Interviewer: The target is the NIF system FeS cluster assembly NifU C-terminal domain-containing protein from the Parcubacteria group: MQKNKSTNKNIIDQIKKEIDKLRPFIQEDGGDVEFVSFDKKTGTVEVELMGHCVGCPLSTITLKQGLEKNLQQAVPEVKEVIAI

The starting nanobody is: EVQLLESGGGLVQPGGSLRLSCAASGFTSRRYYDSWVRQAPGKGPEWVSGIVSSINLIYYADSVQGRFTISRDNSKNTLYLQMNSLRAEDTAVYYCARSRFTFLKPPEEQIEDASRGQGTLVTVSS

Folding the sequences together gives this model.
């Protein structure tokens, strides 16, 4: 069970799964989100916010707060989500 | 046309708890934002909390974070607000509201065009 002993990879897979649940809703609003990194020491997830039209603003508050709460609930190691 | 009916308000002492309910009629949609808005005497409306239950997005105003819990029972088409550690400043008429969710607006602005119920009065007093 080598996968279970590599906890960082398992955590990242869970993070990506939770992000993928939100992507269809974000895409219907003309944007997207992509996982960038996870820092296990700080509990910080970095994501990139994207749109079909450059400069179309998604509400970073709505996306960050929503994704952050979802991830904290599903993946206890996550403490914070930041957008780059 | 959406019909929303709030209930569960009443008189409670500071530190007490109440659970509000909002029964909705009609269709459900994965895009609905169900929320609670309150209006204290002599004040404008204040967004309290909202949920998009289809994707489990939950938001709270800073003033209620940690004390209130929003939830939804989809089988009953009913929205709840569990209010704990109530304070005098929580005294208000509480309305449930339903609108279409978008990631293009902040959580408190989702209610701009929302349907609202009649409201239920919560009074927190000694």
């Amino acid at each position: 069970m080598q996968k279970n002993k590599s906890t960082n990879k398992n955590i990242i897979d869970q993070i990506k799964k939770e992000i993928d649940k939100l992507r269809p809703f974000i895409q219907e609003d003309g944007g997207d989100v992509e996982f960038v990194s996870f820092d296990k020491k700080t509990g910080t997830v970095e994501v990139e916010l994207m749109g079909h039209c450059v400069g179309c603003p998604l509400s970073t508050i709505t996306l960050k707060q929503g994704l952050e709460k979802n991830l904290q609930q599903a993946v206890p190691e996550v403490k914070e989500v930041i957008a780059i | 046309e959406v019909q929303l009916l709030e209930s569960g308000g009443g008189l409670v002492q500071p530190g007490g708890s109440l659970r509000l309910s909002c029964a909705a009629s009609g269709f459900t949609s994965r895009r609905y934002y169900d929320s609670w808005v309150r209006q204290a005497p002599g004040k404008g409306p204040e967004w309290v909390s909202g949920i998009v239950s289809s994707i489990n997005l939950i938001y709270y105003a800073d003033s209620v974070q940690g004390r209130f819990t929003i939830s939804r029972d989809n089988s009953k088409n009913t929205l709840y607000l569990q209010m704990n550690s109530l304070r005098a400043e929580d005294t208000a008429v509480y309305y449930c509201a339903r609108s279409r969710f978008t990631f293009l607006k902040p959580p408190e602005e989702q209610i701009e065009d929302a349907s609202r119920g009649q409201g239920t009065l919560v009074t927190v007093s000694s």

Designer: Every structure and binding outcome here is a computed prediction, not a measurement.

Interviewer: Numbering sequentially along each chain, do the binder replacements Ile55Met and Phe103Asn improve binding?

Designer: No, predicted binding is far worse. In CDR2, Ile55 rests against target Leu22 and Phe25, while Phe103 in CDR3 nestles among target Phe25, Ile26, Thr62 and Leu63. The variant has no reliable placement. Small, polar asparagine probably suits that largely hydrophobic patch poorly, though methionine may also contribute.

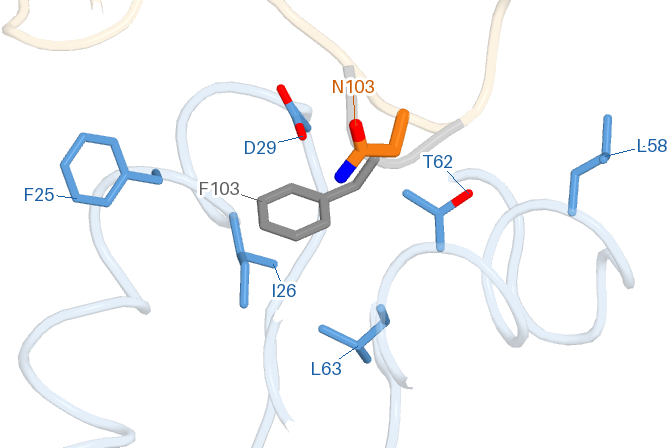
Phe103Asn is shown with the old side chain gray, the new orange, and target residues including Phe25, Ile26 and Leu63 blue. In every panel, a dashed line is a polar contact in that particular model; the text goes by what most predictions agree on, which may be fewer bonds.

Interviewer: Would Leu57Ile with Pro106Thr make the starting binder better?

Designer: Probably not; it looks worse. Isoleucine keeps leucine's contacts with target Leu22 and Gly66, and threonine reaches target Leu58, whereas proline only grazes the surface. However, binder Ile55 loses its backbone hydrogen bond to target Asn70, so disturbed neighbours may outweigh the gain.

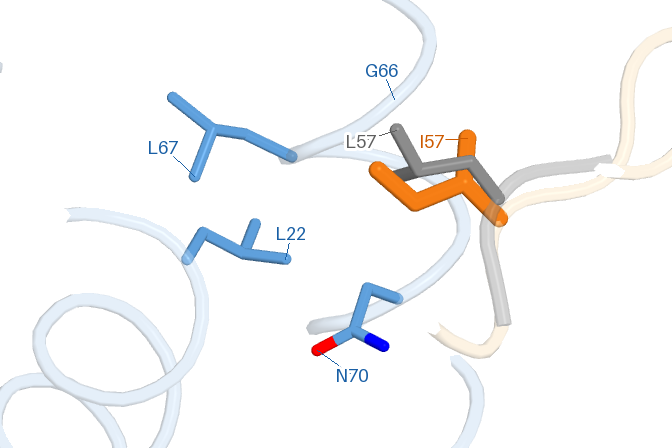
Leu57Ile is shown near target Leu22, Gly66 and Asn70.

Interviewer: What do Asn56Tyr and Leu57Asn do to the interaction?

Designer: They loosen it greatly in the prediction, leaving no dependable bound arrangement. The pair removes the CDR2 amide that hydrogen-bonds to target Gln73 and puts a polar group where leucine meets target Leu22. Either could be costly.

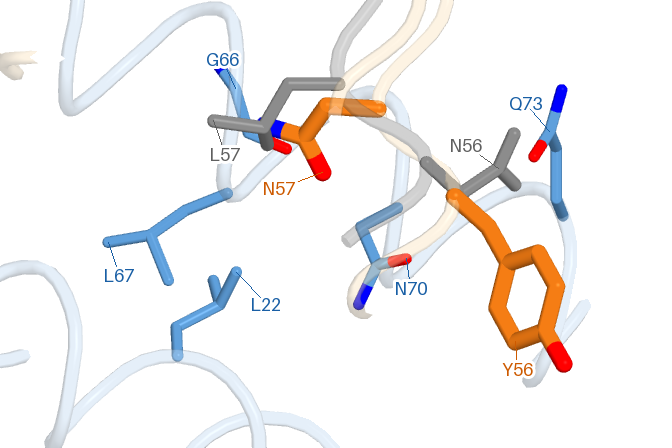
Asn56Tyr and Leu57Asn appear with target Leu22, Asn70 and Gln73.

Interviewer: Is binding impaired by Gln110Thr?

Designer: Yes, predicted binding is impaired. This CDR3 glutamine only brushes target Thr62, and threonine makes no lasting contact, so local contacts explain little. The effect may be indirect: among other changes, binder Arg30 loses its salt bridge to target Glu28.

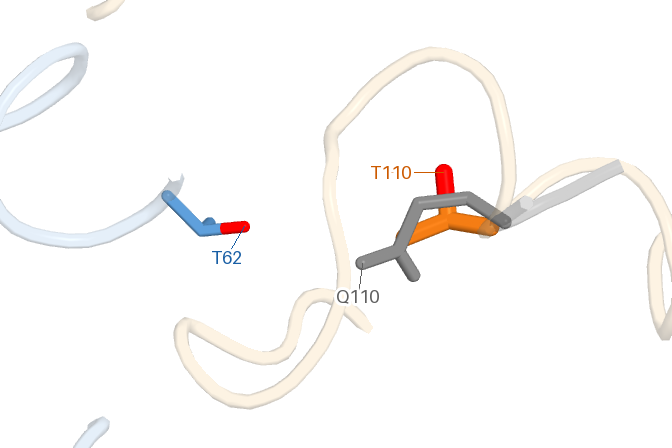
Gln110Thr appears with target Thr62.

Interviewer: How do Asn56His and Leu57Asn affect recognition of the target?

Designer: Predicted recognition suffers badly, and the binder's position becomes uncertain. Two different residues at 56 now fare similarly alongside Asn57. That casts suspicion on losing the hydrophobic leucine, but both designs also give up the asparagine that bonds to target Gln73.

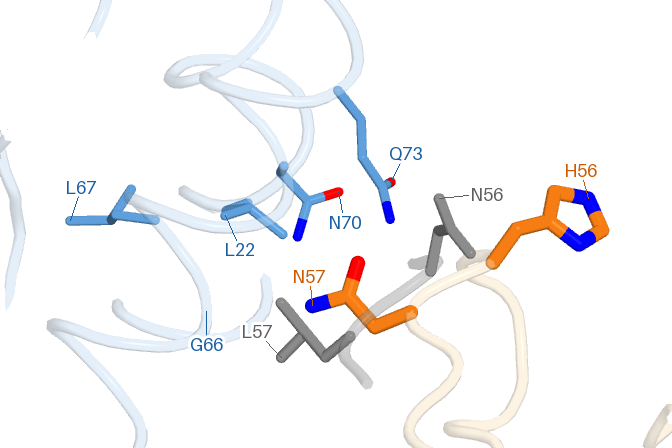
Asn56His and Leu57Asn are drawn with target Leu22, Gly66 and Gln73.

Interviewer: Would you expect Phe103Gln with Pro107Tyr to destabilise the complex?

Designer: Yes, it is likely much less stable, with no trustworthy model of the contacts. Glutamine lacks the ring that covers the target's hydrophobic patch, and tyrosine replaces a compact, rigid CDR3 proline lying against target Thr62. Their effects cannot be separated.

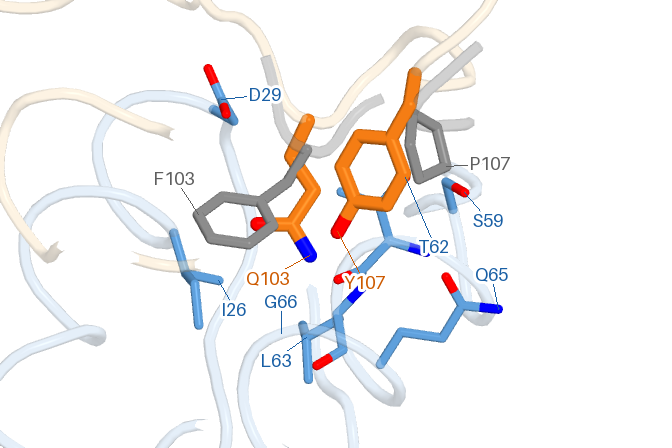
Phe103Gln and Pro107Tyr are overlaid on the earlier pose near target Ile26, Thr62 and Leu63.

Interviewer: Do Ile55Leu and Pro107Asn improve binding?

Designer: No, modelled binding is far worse, and no convincing complex emerges. Leucine preserves the hydrophobic character facing target Leu22 and Phe25. Asparagine is the larger chemical change and may relax CDR3 beside target Thr62, though this pair alone cannot establish that.

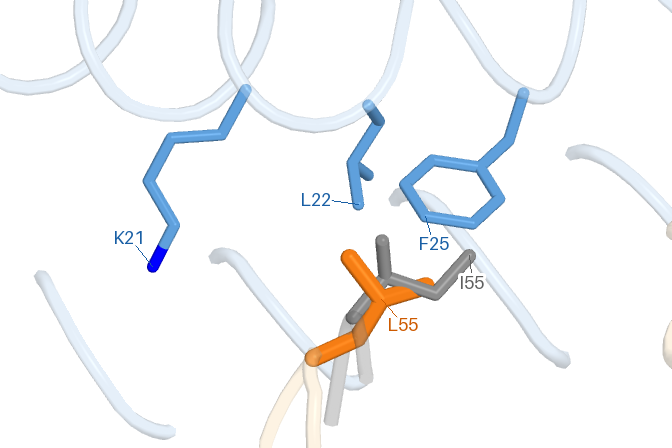
Ile55Leu is shown beside target Lys21, Leu22 and Phe25.

Interviewer: Would Thr102Ala with Pro107Gly make the binder better?

Designer: Probably not; it looks far worse, with its placement unresolved. Alanine removes a CDR3 hydroxyl near target Asp29, and glycine trades proline's constraint for flexibility. Poor results with tyrosine, asparagine and glycine suggest that Pro107 shapes the loop, although each comes with another replacement.

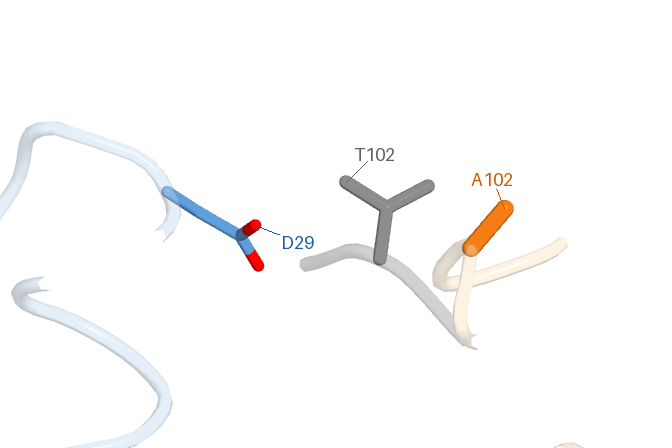
Thr102Ala is overlaid on the earlier pose beside target Asp29.

Interviewer: What does Arg31His do to the interaction?

Designer: It is predicted to loosen it. In CDR1, Arg31 forms salt bridges with target Glu28 and Asp29 and hydrogen-bonds to the backbone of target Phe25. Histidine still touches Phe25 and hydrogen-bonds to Glu28, but both bridges disappear and the binder shifts. This acidic spot seems to favor a long, positive side chain.

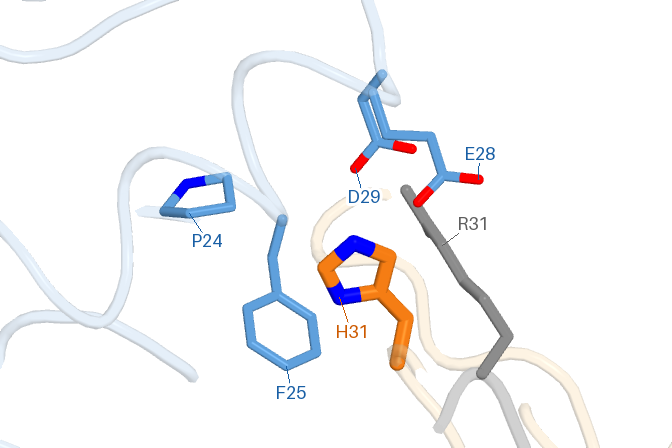
Arg31His appears with target Phe25, Glu28 and Asp29.

Interviewer: Is binding impaired by Thr102Val?

Designer: Yes, in the prediction. Both side chains only skim target Asp29, so direct contacts offer little explanation. Elsewhere, binder Arg31 loses its hydrogen bond to target Phe25, and binder Leu57 leaves target Leu22. Exchanging a hydroxyl for a methyl may subtly alter the fit.

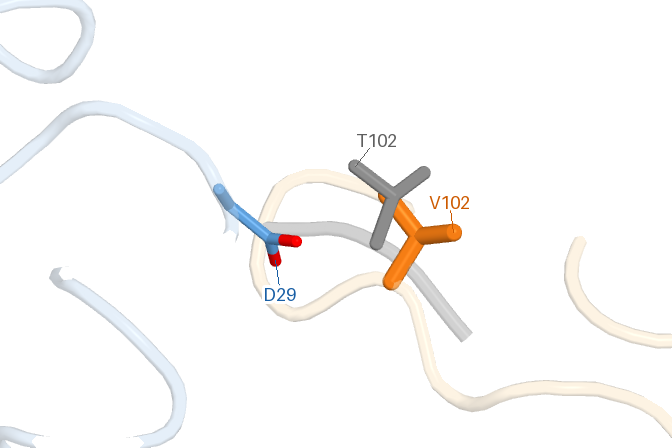
Thr102Val is drawn beside target Asp29.

Interviewer: Still working from the starting sequence, how do Ile55Leu and Leu104Arg affect recognition?

Designer: Predicted recognition improves, making this the best design so far, and both are carried forward. Leu55 retains isoleucine's contacts. In CDR3, position 104 exchanges contact with target Leu58 for packing against target Asp29 and Cys56, plus a hydrogen bond to Asp29's backbone. Binder Pro107 also gains target Ile61. Arginine's reach and hydrogen-bond donors plausibly help, but neither replacement is isolated.

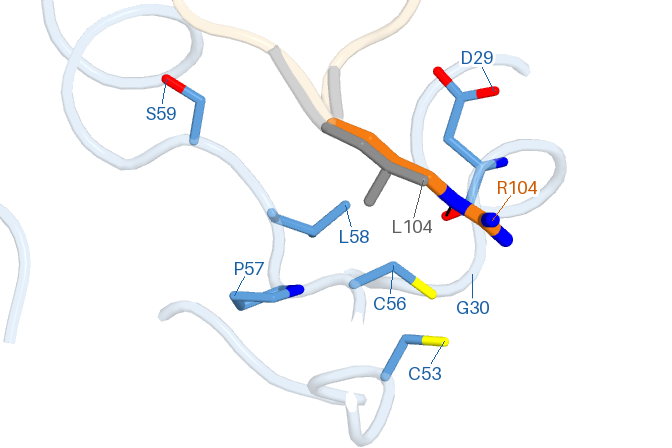
Leu104Arg is shown among target Asp29, Cys56 and Leu58.

Interviewer: Would you expect Leu55Ile with Arg104Thr to destabilise that complex?

Designer: Yes, it is likely destabilised. Threonine, perhaps too short, makes only glancing contacts and loses the bond to target Asp29. Ile55 also lacks the backbone bond to target Asn70 here, though it makes that bond in the starting design. Leu55 and Arg104 stay.

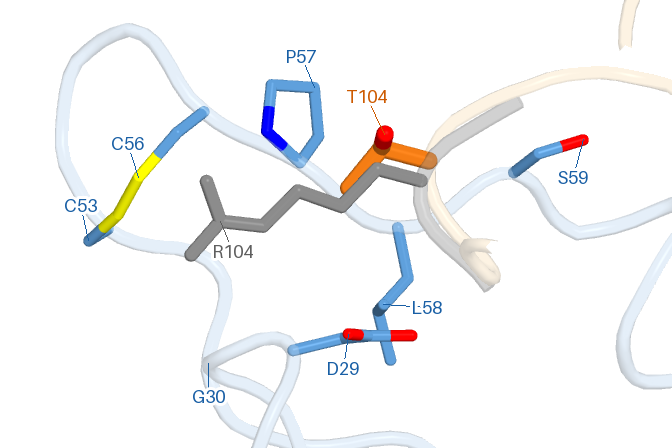
Arg104Thr is shown among target Asp29, Pro57 and Leu58.

Interviewer: Do Arg31Phe and Tyr59Asn improve binding?

Designer: No, computed binding is far worse, without a credible bound position. Phenylalanine cannot form arginine's salt bridges. Asparagine is probably too small to replace the CDR2 tyrosine, which lies across target Thr62, Gln65 and Gly66 and hydrogen-bonds to Thr62's backbone.

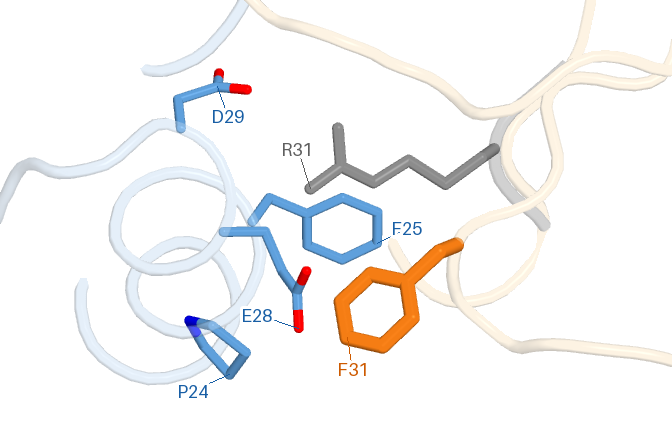
Arg31Phe appears with target Phe25, Glu28 and Asp29.

Interviewer: Would Ile58Leu make the binder better?

Designer: Probably, yes, and it joins the best design so far. This CDR2 isoleucine hardly reaches target Lys69 and Gln73, whereas leucine settles against Lys69. Moving the branch point outward may give a closer fit to the lysine's hydrocarbon stem.

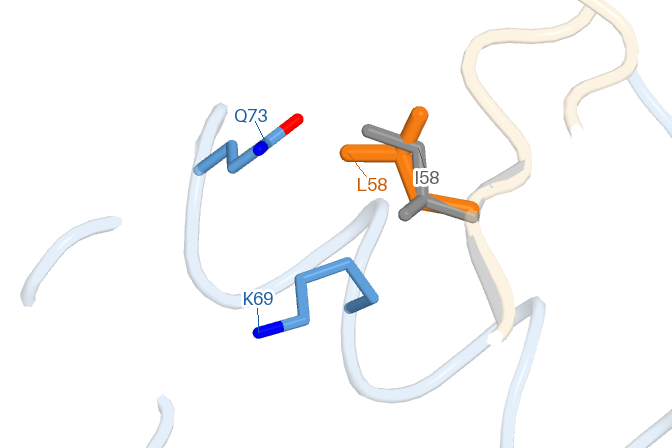
Ile58Leu is drawn with target Lys69 and Gln73.

Interviewer: What do Arg104Lys and Pro107Thr do to the interaction?

Designer: They are predicted to loosen it severely, leaving the new contacts uncertain. Lysine keeps the charge but lacks arginine's broad hydrogen-bonding head near target Asp29. Threonine replaces the proline now resting on target Ile61, again possibly costing loop shape. Neither is kept.

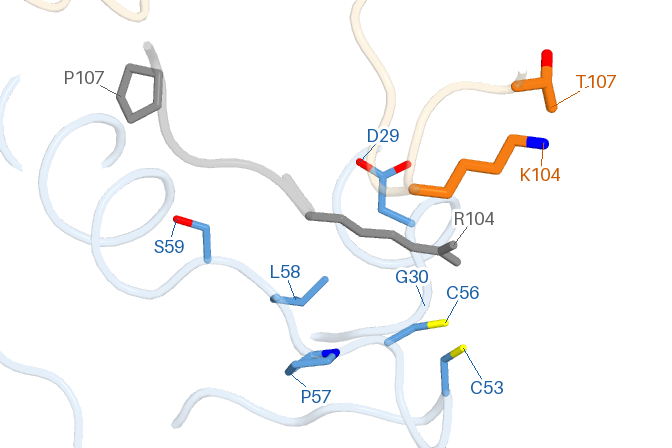
Arg104Lys and Pro107Thr are overlaid on the earlier pose with target Asp29, Cys56 and Pro57.

Interviewer: Is binding impaired by Arg30Val with Pro106Lys?

Designer: Not at all; predicted binding is enhanced, and both are kept. By this stage Arg30 in CDR1 simply leans on target Phe25, a job valine also does. Pro106 only grazes target Ser59 and Thr62, while lysine packs against target Ile61, presumably through its long carbon chain. Either replacement could supply the gain.

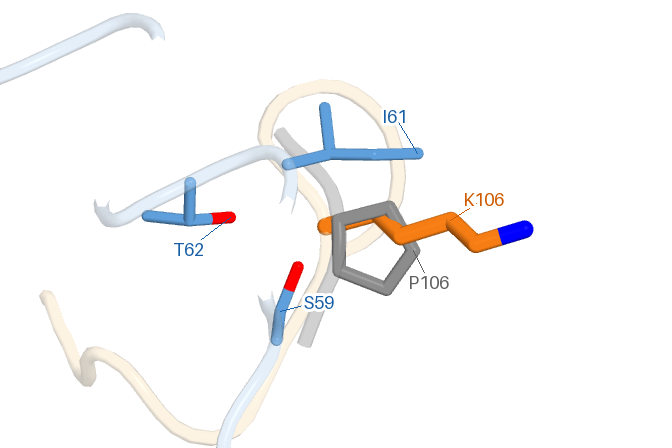
Pro106Lys appears with target Ser59, Ile61 and Thr62.

Interviewer: Which design is best overall?

Designer: The one carrying Arg30Val, Ile55Leu, Ile58Leu, Leu104Arg and Pro106Lys. It is predicted to bind far better than the start, with a confidently modelled interface: EVQLLESGGGLVQPGGSLRLSCAASGFTSVRYYDSWVRQAPGKGPEWVSGIVSSLNLLYYADSVQGRFTISRDNSKNTLYLQMNSLRAEDTAVYYCARSRFTFRKKPEEQIEDASRGQGTLVTVSS

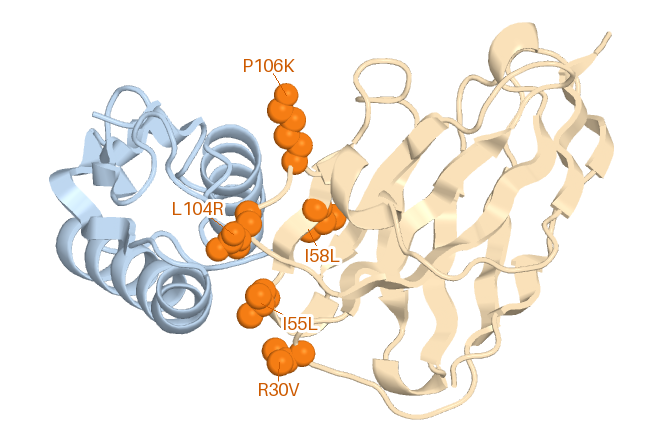
The final complex shows the target pale blue, the binder pale orange, and side chains differing from the start as orange spheres.

Interviewer: What does this target want from a binder?

Designer: The predictions favor hydrophobic cover for target Leu22, Phe25, Ile26 and Leu63, supplied by binder Val30, Leu55, Leu57 and the aromatic Phe103. Around that patch they favor binder Arg31 pairing with target Glu28 and Asp29, binder Asn56 and Tyr59 making hydrogen bonds, and binder Leu58 lying against target Lys69.

In CDR3, they favor Thr102, which ends up hydrogen-bonded to target Asp29, and Lys106 and Pro107 against target Ile61. A long arginine at 104 belongs to the favored set too, although it finally rests on target Pro57, so its earlier hydrogen bond may be dispensable.

They argue against removing the charge at binder position 31, and against even modest replacements such as Thr102Val and Gln110Thr. Polar residues at 57 or 103, a smaller side chain at 59 and loss of Pro107 also look unfavorable, though that evidence comes only from paired replacements.